Biochemist: The target is a DUF4440 domain-containing protein from Deinococcus: MPDLDALLALDDRWNAAYHHGDPTALEGVLAADWLGFLPDGRSISRADLITHFPVDPAPTLMIERHAARIHGDTAVTRLTLYEGPNRIQSVLRVYAHADGHWQAISAQVVP

The starting antibody Fv, numbered sequentially along each chain, is: VH: QVQLVQSGAEVKKPGASVKVSCKAFGYNFFLYKIHWVRQAPGQGLEWVGWIRIYDGDTNYAQKFQGRVTMTRDTSISTAYMELSRLRSDDTAVYYCARSGIWNSQLDIWGQGTMVTVSS VL: DIQMTQSPSSVSASVGDRVTIACRASESVDDHVNWYQQRPGKAPQLLIYAASYLYSGVPSRFSGSGSGTDFTLTINSLQPEDFATYYCQQYYNLPFTFGGGTKLEIK

Folding the sequences together gives this model.
Amino acid sequence: MPDLDALLALDDRWNAAYHHGDPTALEGVLAADWLGFLPDGRSISRADLITHFPVDPAPTLMIERHAARIHGDTAVTRLTLYEGPNRIQSVLRVYAHADGHWQAISAQVVP
Amino acid sequence: QVQLVQSGAEVKKPGASVKVSCKAFGYNFFLYKIHWVRQAPGQGLEWVGWIRIYDGDTNYAQKFQGRVTMTRDTSISTAYMELSRLRSDDTAVYYCARSGIWNSQLDIWGQGTMVTVSS
Amino acid sequence: DIQMTQSPSSVSASVGDRVTIACRASESVDDHVNWYQQRPGKAPQLLIYAASYLYSGVPSRFSGSGSGTDFTLTINSLQPEDFATYYCQQYYNLPFTFGGGTKLEIK
Repeated sequence: MPDLDALLALDDRWNAAYHHGDPTALEGVLAADWLGFLPDGRSISRADLITHFPVDPAPTLMIERHAARIHGDTAVTRLTLYEGPNRIQSVLRVYAHADGHWQAISAQVVP
Repeated sequence: QVQLVQSGAEVKKPGASVKVSCKAFGYNFFLYKIHWVRQAPGQGLEWVGWIRIYDGDTNYAQKFQGRVTMTRDTSISTAYMELSRLRSDDTAVYYCARSGIWNSQLDIWGQGTMVTVSS
Repeated sequence: DIQMTQSPSSVSASVGDRVTIACRASESVDDHVNWYQQRPGKAPQLLIYAASYLYSGVPSRFSGSGSGTDFTLTINSLQPEDFATYYCQQYYNLPFTFGGGTKLEIK
């Protein structure tokens, strides 16, 4: 029952949290044990991401999704974030489907 | 309680270098950028550059390329700006300011560091 | 580099007045403009971002508008604490650049 539209809706909800400055929206996107990774090998906990999430809207942030792949109960999306013509960050997001819904379980900031 | 605290005023001679520090308090320093902005006496604001803390990547305004170096020490939550081959028109207050990775809002500013370059 | 031109360079106004400050970019910056307030001897403080979004904690008498090349900061019902210099700043492209500032004097 995992489908692409449900995955993309959740990925878009994560993006909307940045546009709206809404960390409570991330609470519904991220699995309880979510863990992110930085290029130097350090990790960011779910709590760190939510606690340090900007609470002011970022309406000028441009987010381009390059890929979305589903394999069984696992999915990945790959995005690049821009400010104007300038690349800010690229990220790989990892999702798992369980109990009838998708959740984000990890992300990797790409160099 | 979020704040940036900068090192004290400096007096330098032309040709010297200066290194200004900017210590972060009350937030996860690793997850942000630090920008440097200067203001000559009686003048406006001029962006010098930024450093992204988690990987140390930098971007400098062209006019400072080759003379400025921005670094950080994540173990003490401190960013640095070093400006070399100083000349009298580098006399200014140098501010550090933070932004998120995904926005360019300079929402928290340090108190400024006066750097005076005189013979 | 994108140049930001502010006008006027200074303005004198009375408490309660409506004041408008203009900023023009040398090329389109879409809505990638911030506004800052700097009181004498103090660091700048963010007022407005993304041309029209009010930063958290900033009084609602401040507003911003514009897109492309022409931007405006408006202060409705000027207060004594609004005596300061105001700067626009584009963040569309590197290097980020500021306007020359507008000094607001209260009479």

Structural biologist: All structures and binding outcomes here are predicted rather than measured.

Biochemist: What happens with serine in place of VH Ile101 and glutamate in place of VH Trp102?

Structural biologist: This is predicted to be severely damaging. VH Trp102 lies against the target's Tyr18, Leu61 and Leu81 and hydrogen-bonds to its Gln89. A carboxylate probably suits that hydrophobic patch poorly, but the mutant cannot be placed reliably, and either substitution could be responsible.

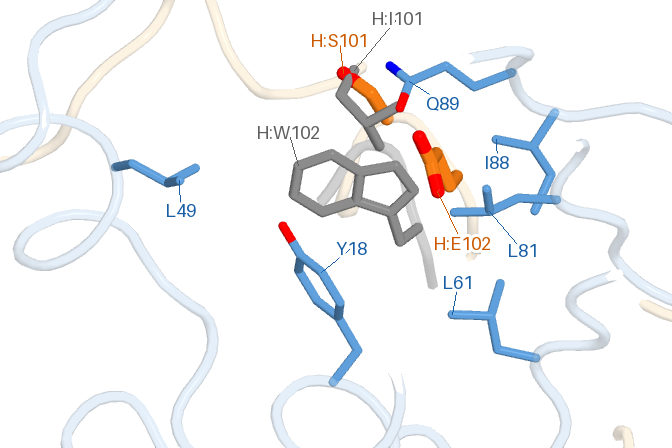
VH Ser101 and Glu102 are overlaid on the starting pose near target Tyr18, Leu61 and Leu81, with old side chains gray, new ones orange and the target blue. Dashes in these pictures mark polar contacts in a single prediction; a bond that most other predictions lack is treated as absent in the text.

Biochemist: And histidine in place of VH Gly100, with valine in place of VH Trp102?

Structural biologist: The pair is expected to enhance affinity greatly and becomes the current lead. Where glycine has no stable contact, histidine meets target Pro54 and hydrogen-bonds to the backbone of target His52. Valine gives up the bond to target Gln89 but still touches all three hydrophobic residues, suggesting that a small nonpolar side chain suffices.

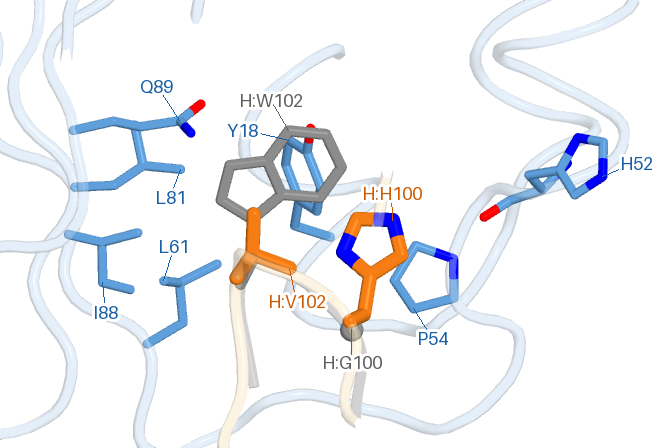
VH His100 and Val102 appear with target Tyr18, His52, Pro54, Leu61 and Leu81.

Biochemist: What about asparagine in place of VL Asp31?

Structural biologist: It is predicted to be highly advantageous and is carried forward. Both residues only graze target Thr60, so direct contacts don't explain it. Elsewhere, VH Ser104 gains backbone and side-chain hydrogen bonds to target Glu83. Removing a negative charge may ease the approach to that acidic residue.

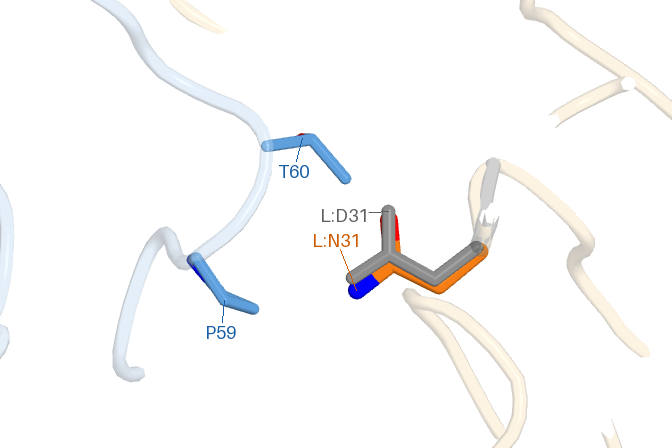
VL Asn31 is shown with target Pro59 and Thr60.

Biochemist: Isoleucine in place of VL Tyr92, and glutamine in place of VL Leu94?

Structural biologist: These are predicted to be tolerated, without gain, so the current lead stays. Isoleucine still rests on target Pro85, and its bond to target Asn86 uses the binder's backbone, which needs no ring. VL position 94 remains marginal to the interface.

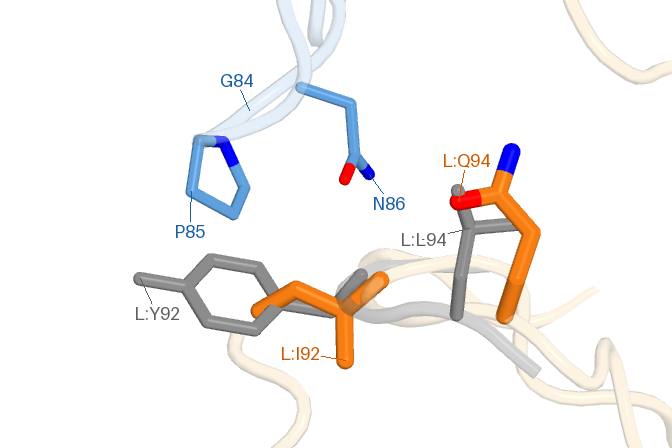
VL Ile92 and Gln94 appear with target Pro85 and Asn86.

Biochemist: How about lysine in place of VH Tyr27 and serine in place of VL Asn31?

Structural biologist: That mutant is expected to reduce affinity. Neither position makes much contact before or after, but VH Ser104 loses both bonds to target Glu83, even as VL His32 gains one. The cost may therefore be indirect.

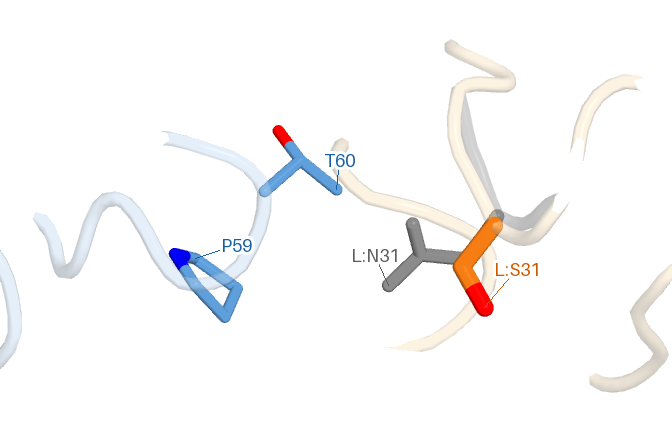
VL Ser31 is drawn with target Pro59 and Thr60.

Biochemist: Phenylalanine in place of both VL His32 and VL Tyr91?

Structural biologist: Predicted affinity is about unchanged, and neither is kept. Both new rings still lie against target Thr60 and Glu83. The histidine's hydrogen bond to the backbone of target Gly84 disappears, so ring packing seems to matter more here.

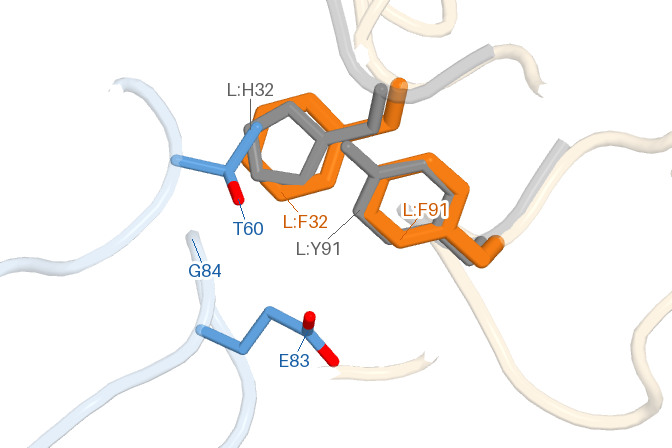
VL Phe32 and Phe91 appear with target Thr60, Glu83 and Gly84.

Biochemist: And phenylalanine in place of VL Tyr91 alone?

Structural biologist: It too is predicted to be tolerated, with no advantage. Contact with target Thr60 and Glu83 persists, so the hydroxyl looks dispensable.

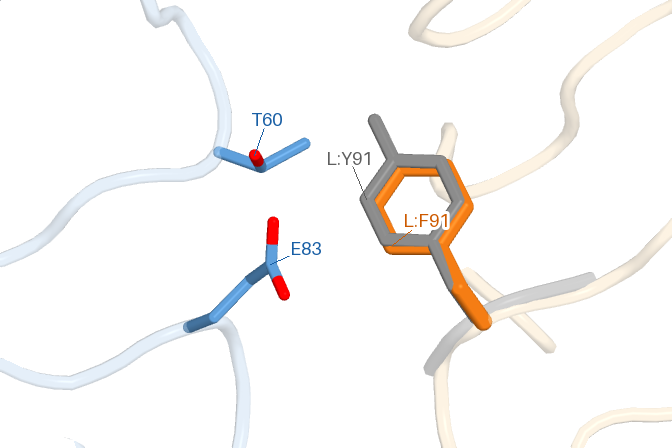
VL Phe91 is shown with target Thr60 and Glu83.

Biochemist: What of isoleucine in place of VH Val102, with lysine in place of VH Asn103?

Structural biologist: Little change in affinity is expected, and the current lead stands. Valine here engages only target Tyr18, while isoleucine also reaches its Leu61 and Leu81. Lysine, replacing a loosely engaged asparagine, meets target Pro54 and bonds to the backbone of target Asp56. Contacts with target His52 are lost, however, perhaps cancelling those gains.

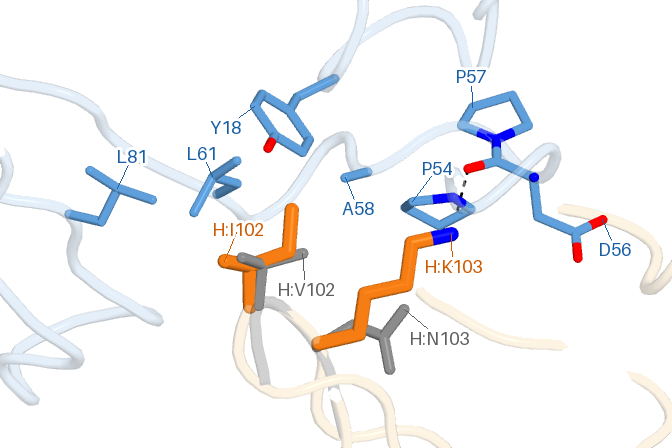
VH Ile102 and Lys103 appear with target Tyr18, Pro54, Asp56, Leu61 and Leu81.

Biochemist: Valine in place of VH Ile101, and threonine in place of VH Asn103?

Structural biologist: Together they are predicted to be damaging. Valine, like isoleucine, only skims target Ile88 and Gln89. Threonine settles against target Pro54, but neighboring VH Ser104 loses its bonds to target Glu83. A branched residue might disturb the loop's shape.

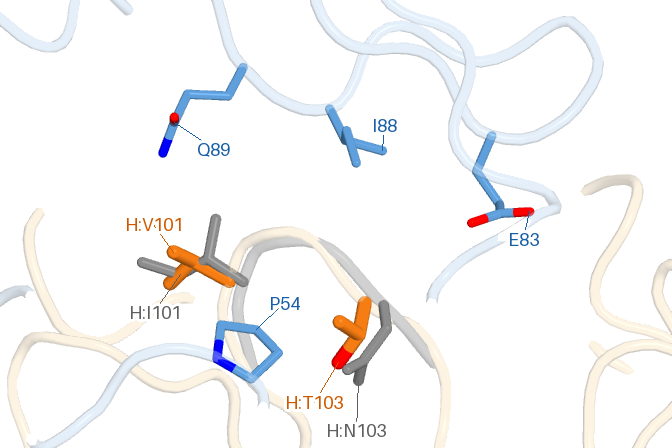
VH Val101 and Thr103 are drawn with target Pro54, Glu83, Ile88 and Gln89.

Biochemist: What follows from phenylalanine in place of VL Tyr49 and arginine in place of VL Tyr92?

Structural biologist: Reduced affinity is expected. Phenylalanine stays against target Asp56 and Pro57 but lacks the hydroxyl that bonds to the proline's backbone. Arginine keeps contact with target Pro85 but loses the backbone bond to target Asn86. The bonds from VH Ser104 to target Glu83 also go, leaving several possible causes.

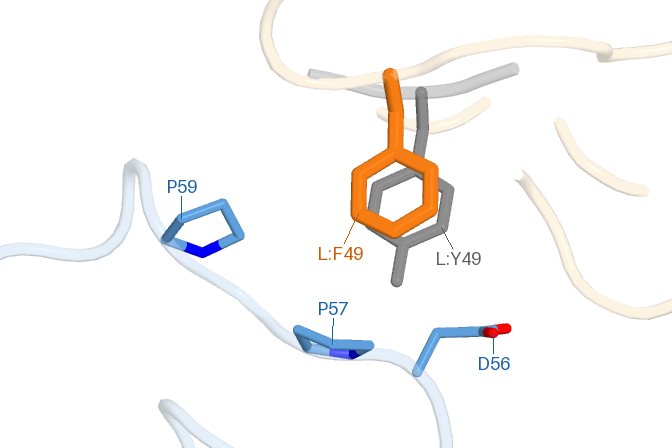
VL Phe49 appears with target Asp56, Pro57 and Pro59.

Biochemist: Serine in place of VH Ile101, with glutamine in place of VL Tyr91?

Structural biologist: This mutant is predicted to be very damaging. Glutamine trades ring packing on target Thr60 and Glu83 for a hydrogen bond to that glutamate, and VL His32 loses hold of target Gly84. VH Ile101 hardly meets the target but might support its own loop, so either substitution could contribute.

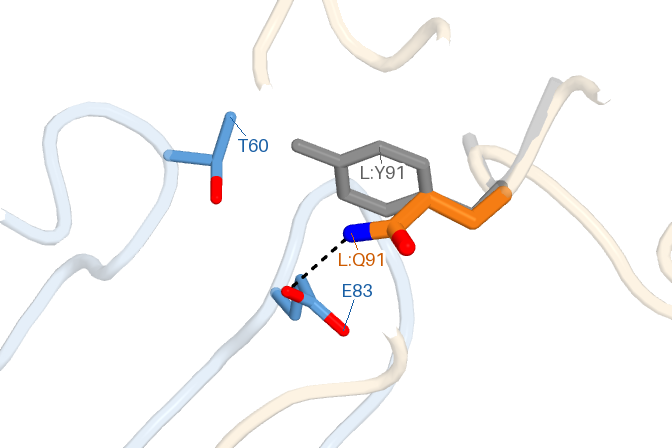
VL Gln91 is shown with target Thr60 and Glu83.

Biochemist: And serine in place of VL Asn31, with asparagine in place of VL Tyr53?

Structural biologist: They are expected to reduce affinity sharply. Tyrosine covers target Pro57 and Pro59, whereas asparagine merely brushes the latter. Aromatic rings stack well on prolines, so this loss plausibly matters. Serine stays peripheral, though it also occurs in an earlier unfavorable mutant and may share the blame.

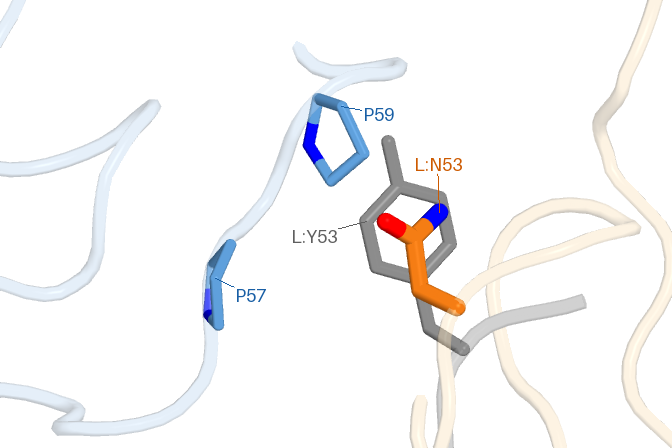
VL Asn53 appears with target Pro57 and Pro59.

Biochemist: Aspartate in place of VH Tyr27?

Structural biologist: That is predicted to be tolerated, leaving the current lead as it is. Aspartate makes fuller contact with target His52, while VH Asn28 loses its backbone bond to the same residue, possibly an even exchange.

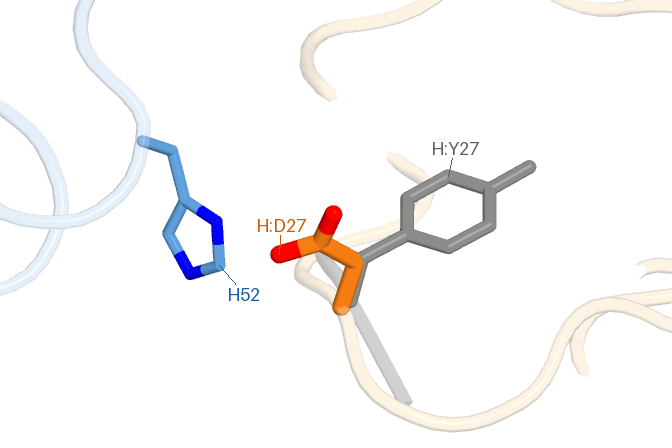
VH Asp27 is drawn with target His52.

Biochemist: How about leucine in place of VH Asn28 and tyrosine in place of VL Leu94?

Structural biologist: This pair is expected to enhance affinity, and both join the current lead. VH Leu28 loses asparagine's backbone bond to target His52 but lies across both that residue and Asp48 on the target's helix. The larger VL Tyr94 rests on target Asn86, which leucine scarcely reaches. Elsewhere, VH Thr74 bonds to target Arg42, while VH His100 loses its bond to target His52. Broader packing at either site may explain the gain.

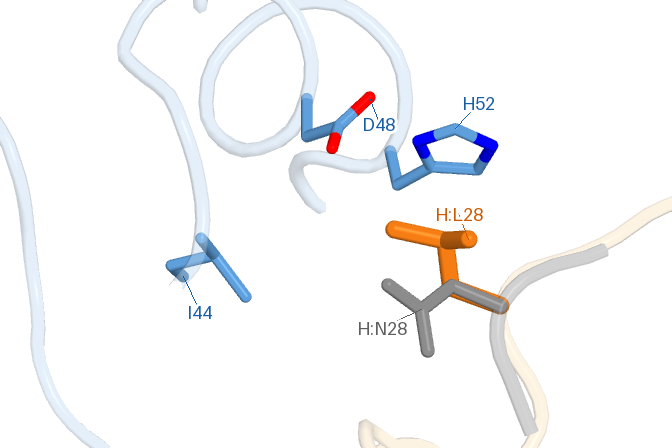
VH Leu28 appears with target Ile44, Asp48 and His52.

Biochemist: Glutamine in place of VH Tyr27, and leucine in place of VH Ser104?

Structural biologist: The combination is predicted to be damaging. Leucine touches target Glu83 and Ile88, but both of serine's bonds to the glutamate vanish, as do bonds from VH Arg52 and VH Tyr54. Glutamine remains at the fringe, so a nonpolar group beside the carboxylate is the likelier cause.

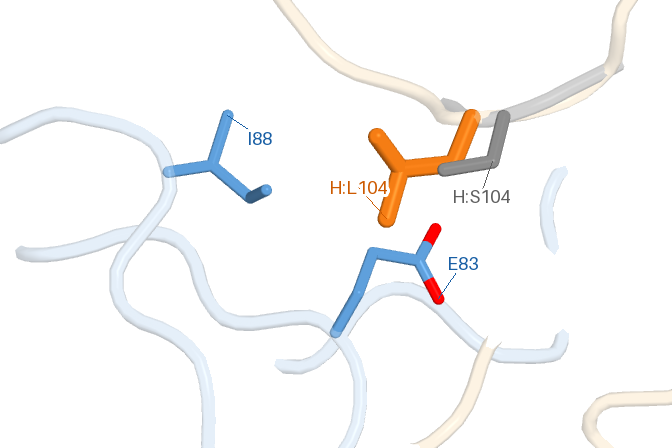
VH Leu104 is shown with target Glu83 and Ile88.

Biochemist: What about histidine in place of VH Tyr27?

Structural biologist: Affinity is expected to stay level, and it isn't adopted. Tyrosine's glancing contact with target His52 fades, apparently at little cost.

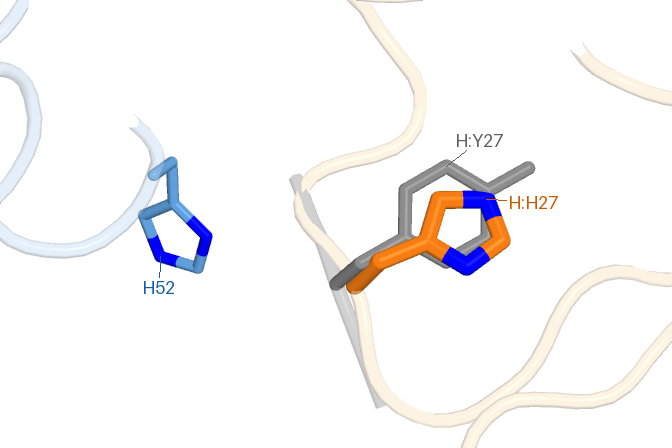
VH His27 appears with target His52.

Biochemist: Phenylalanine in place of VH Tyr54, with glycine in place of VH His100?

Structural biologist: These are expected to reduce affinity. Phenylalanine preserves packing on target Leu38, Pro39 and Val109 but cannot bond to target Gln89, and glycine abandons target Pro54. VH Asp107 also comes near target Asp56, where like charges may repel. The two substitutions' effects can't be separated.

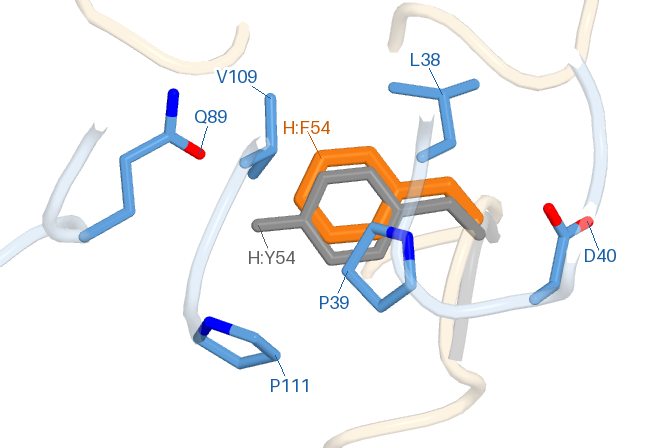
VH Phe54 is drawn with target Leu38, Pro39, Gln89 and Val109.

Biochemist: And phenylalanine in place of VL Tyr49 by itself?

Structural biologist: It is predicted to be tolerated, without benefit. The ring stays on target Asp56 and Pro57 and only the hydrogen bond goes. This suggests the earlier damage comes from VL Arg92 or the pairing, although the current lead has since changed.

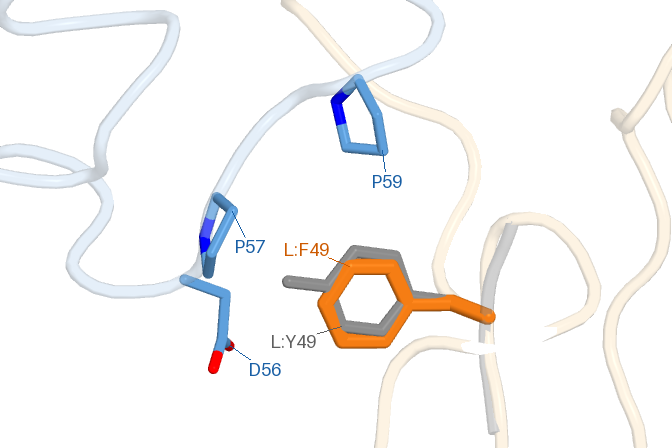
VL Phe49 is shown with target Asp56, Pro57 and Pro59.

Biochemist: Which design ranks best overall?

Structural biologist: The one carrying VH Leu28, His100 and Val102 with VL Asn31 and Tyr94, which is predicted to bind far better than the start: VH: QVQLVQSGAEVKKPGASVKVSCKAFGYLFFLYKIHWVRQAPGQGLEWVGWIRIYDGDTNYAQKFQGRVTMTRDTSISTAYMELSRLRSDDTAVYYCARSHIVNSQLDIWGQGTMVTVSS VL: DIQMTQSPSSVSASVGDRVTIACRASESVDNHVNWYQQRPGKAPQLLIYAASYLYSGVPSRFSGSGSGTDFTLTINSLQPEDFATYYCQQYYNYPFTFGGGTKLEIK

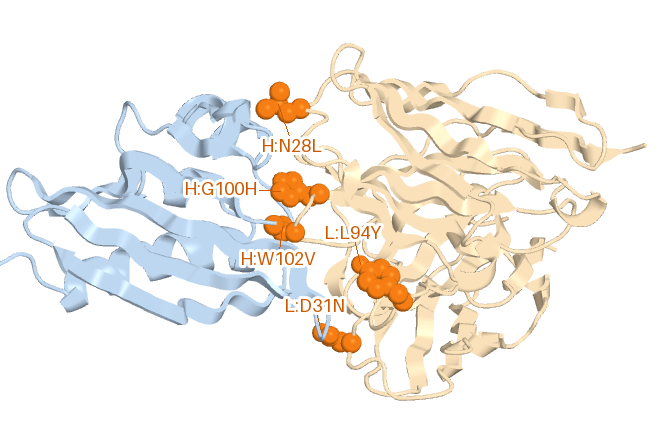
The final complex has the target pale blue and the binder pale orange, with side chains that differ from the start as orange spheres.

Biochemist: So what does this target want from a binder?

Structural biologist: The predictions favor a compact hydrophobic residue at VH 102, against target Tyr18 and Leu81, together with VH His100 on target Pro54. They favor neutral asparagine over aspartate at VL 31, and a small hydrogen-bond donor, serine, at VH 104. Every mutant that loses its bonds to target Glu83 ranks lower.

Rings carry much of the remaining modelled interface: VH Phe30 and Tyr54 around target Leu38, VL Tyr49 and Tyr53 along target Pro57, and VL His32 and Tyr91 over target Thr60 and Glu83. Phenylalanine serves about equally at VL 32, 49 and 91. VH Leu28 and VL Tyr94 are favored as a pair, while VH 27 accepts aspartate or histidine.

The warnings come from paired substitutions and are less certain. The predictions argue against glutamate at VH 102, shrinking VH Ile101, leucine at VH 104, and exchanging the rings at VL 53 or 91 for polar amides.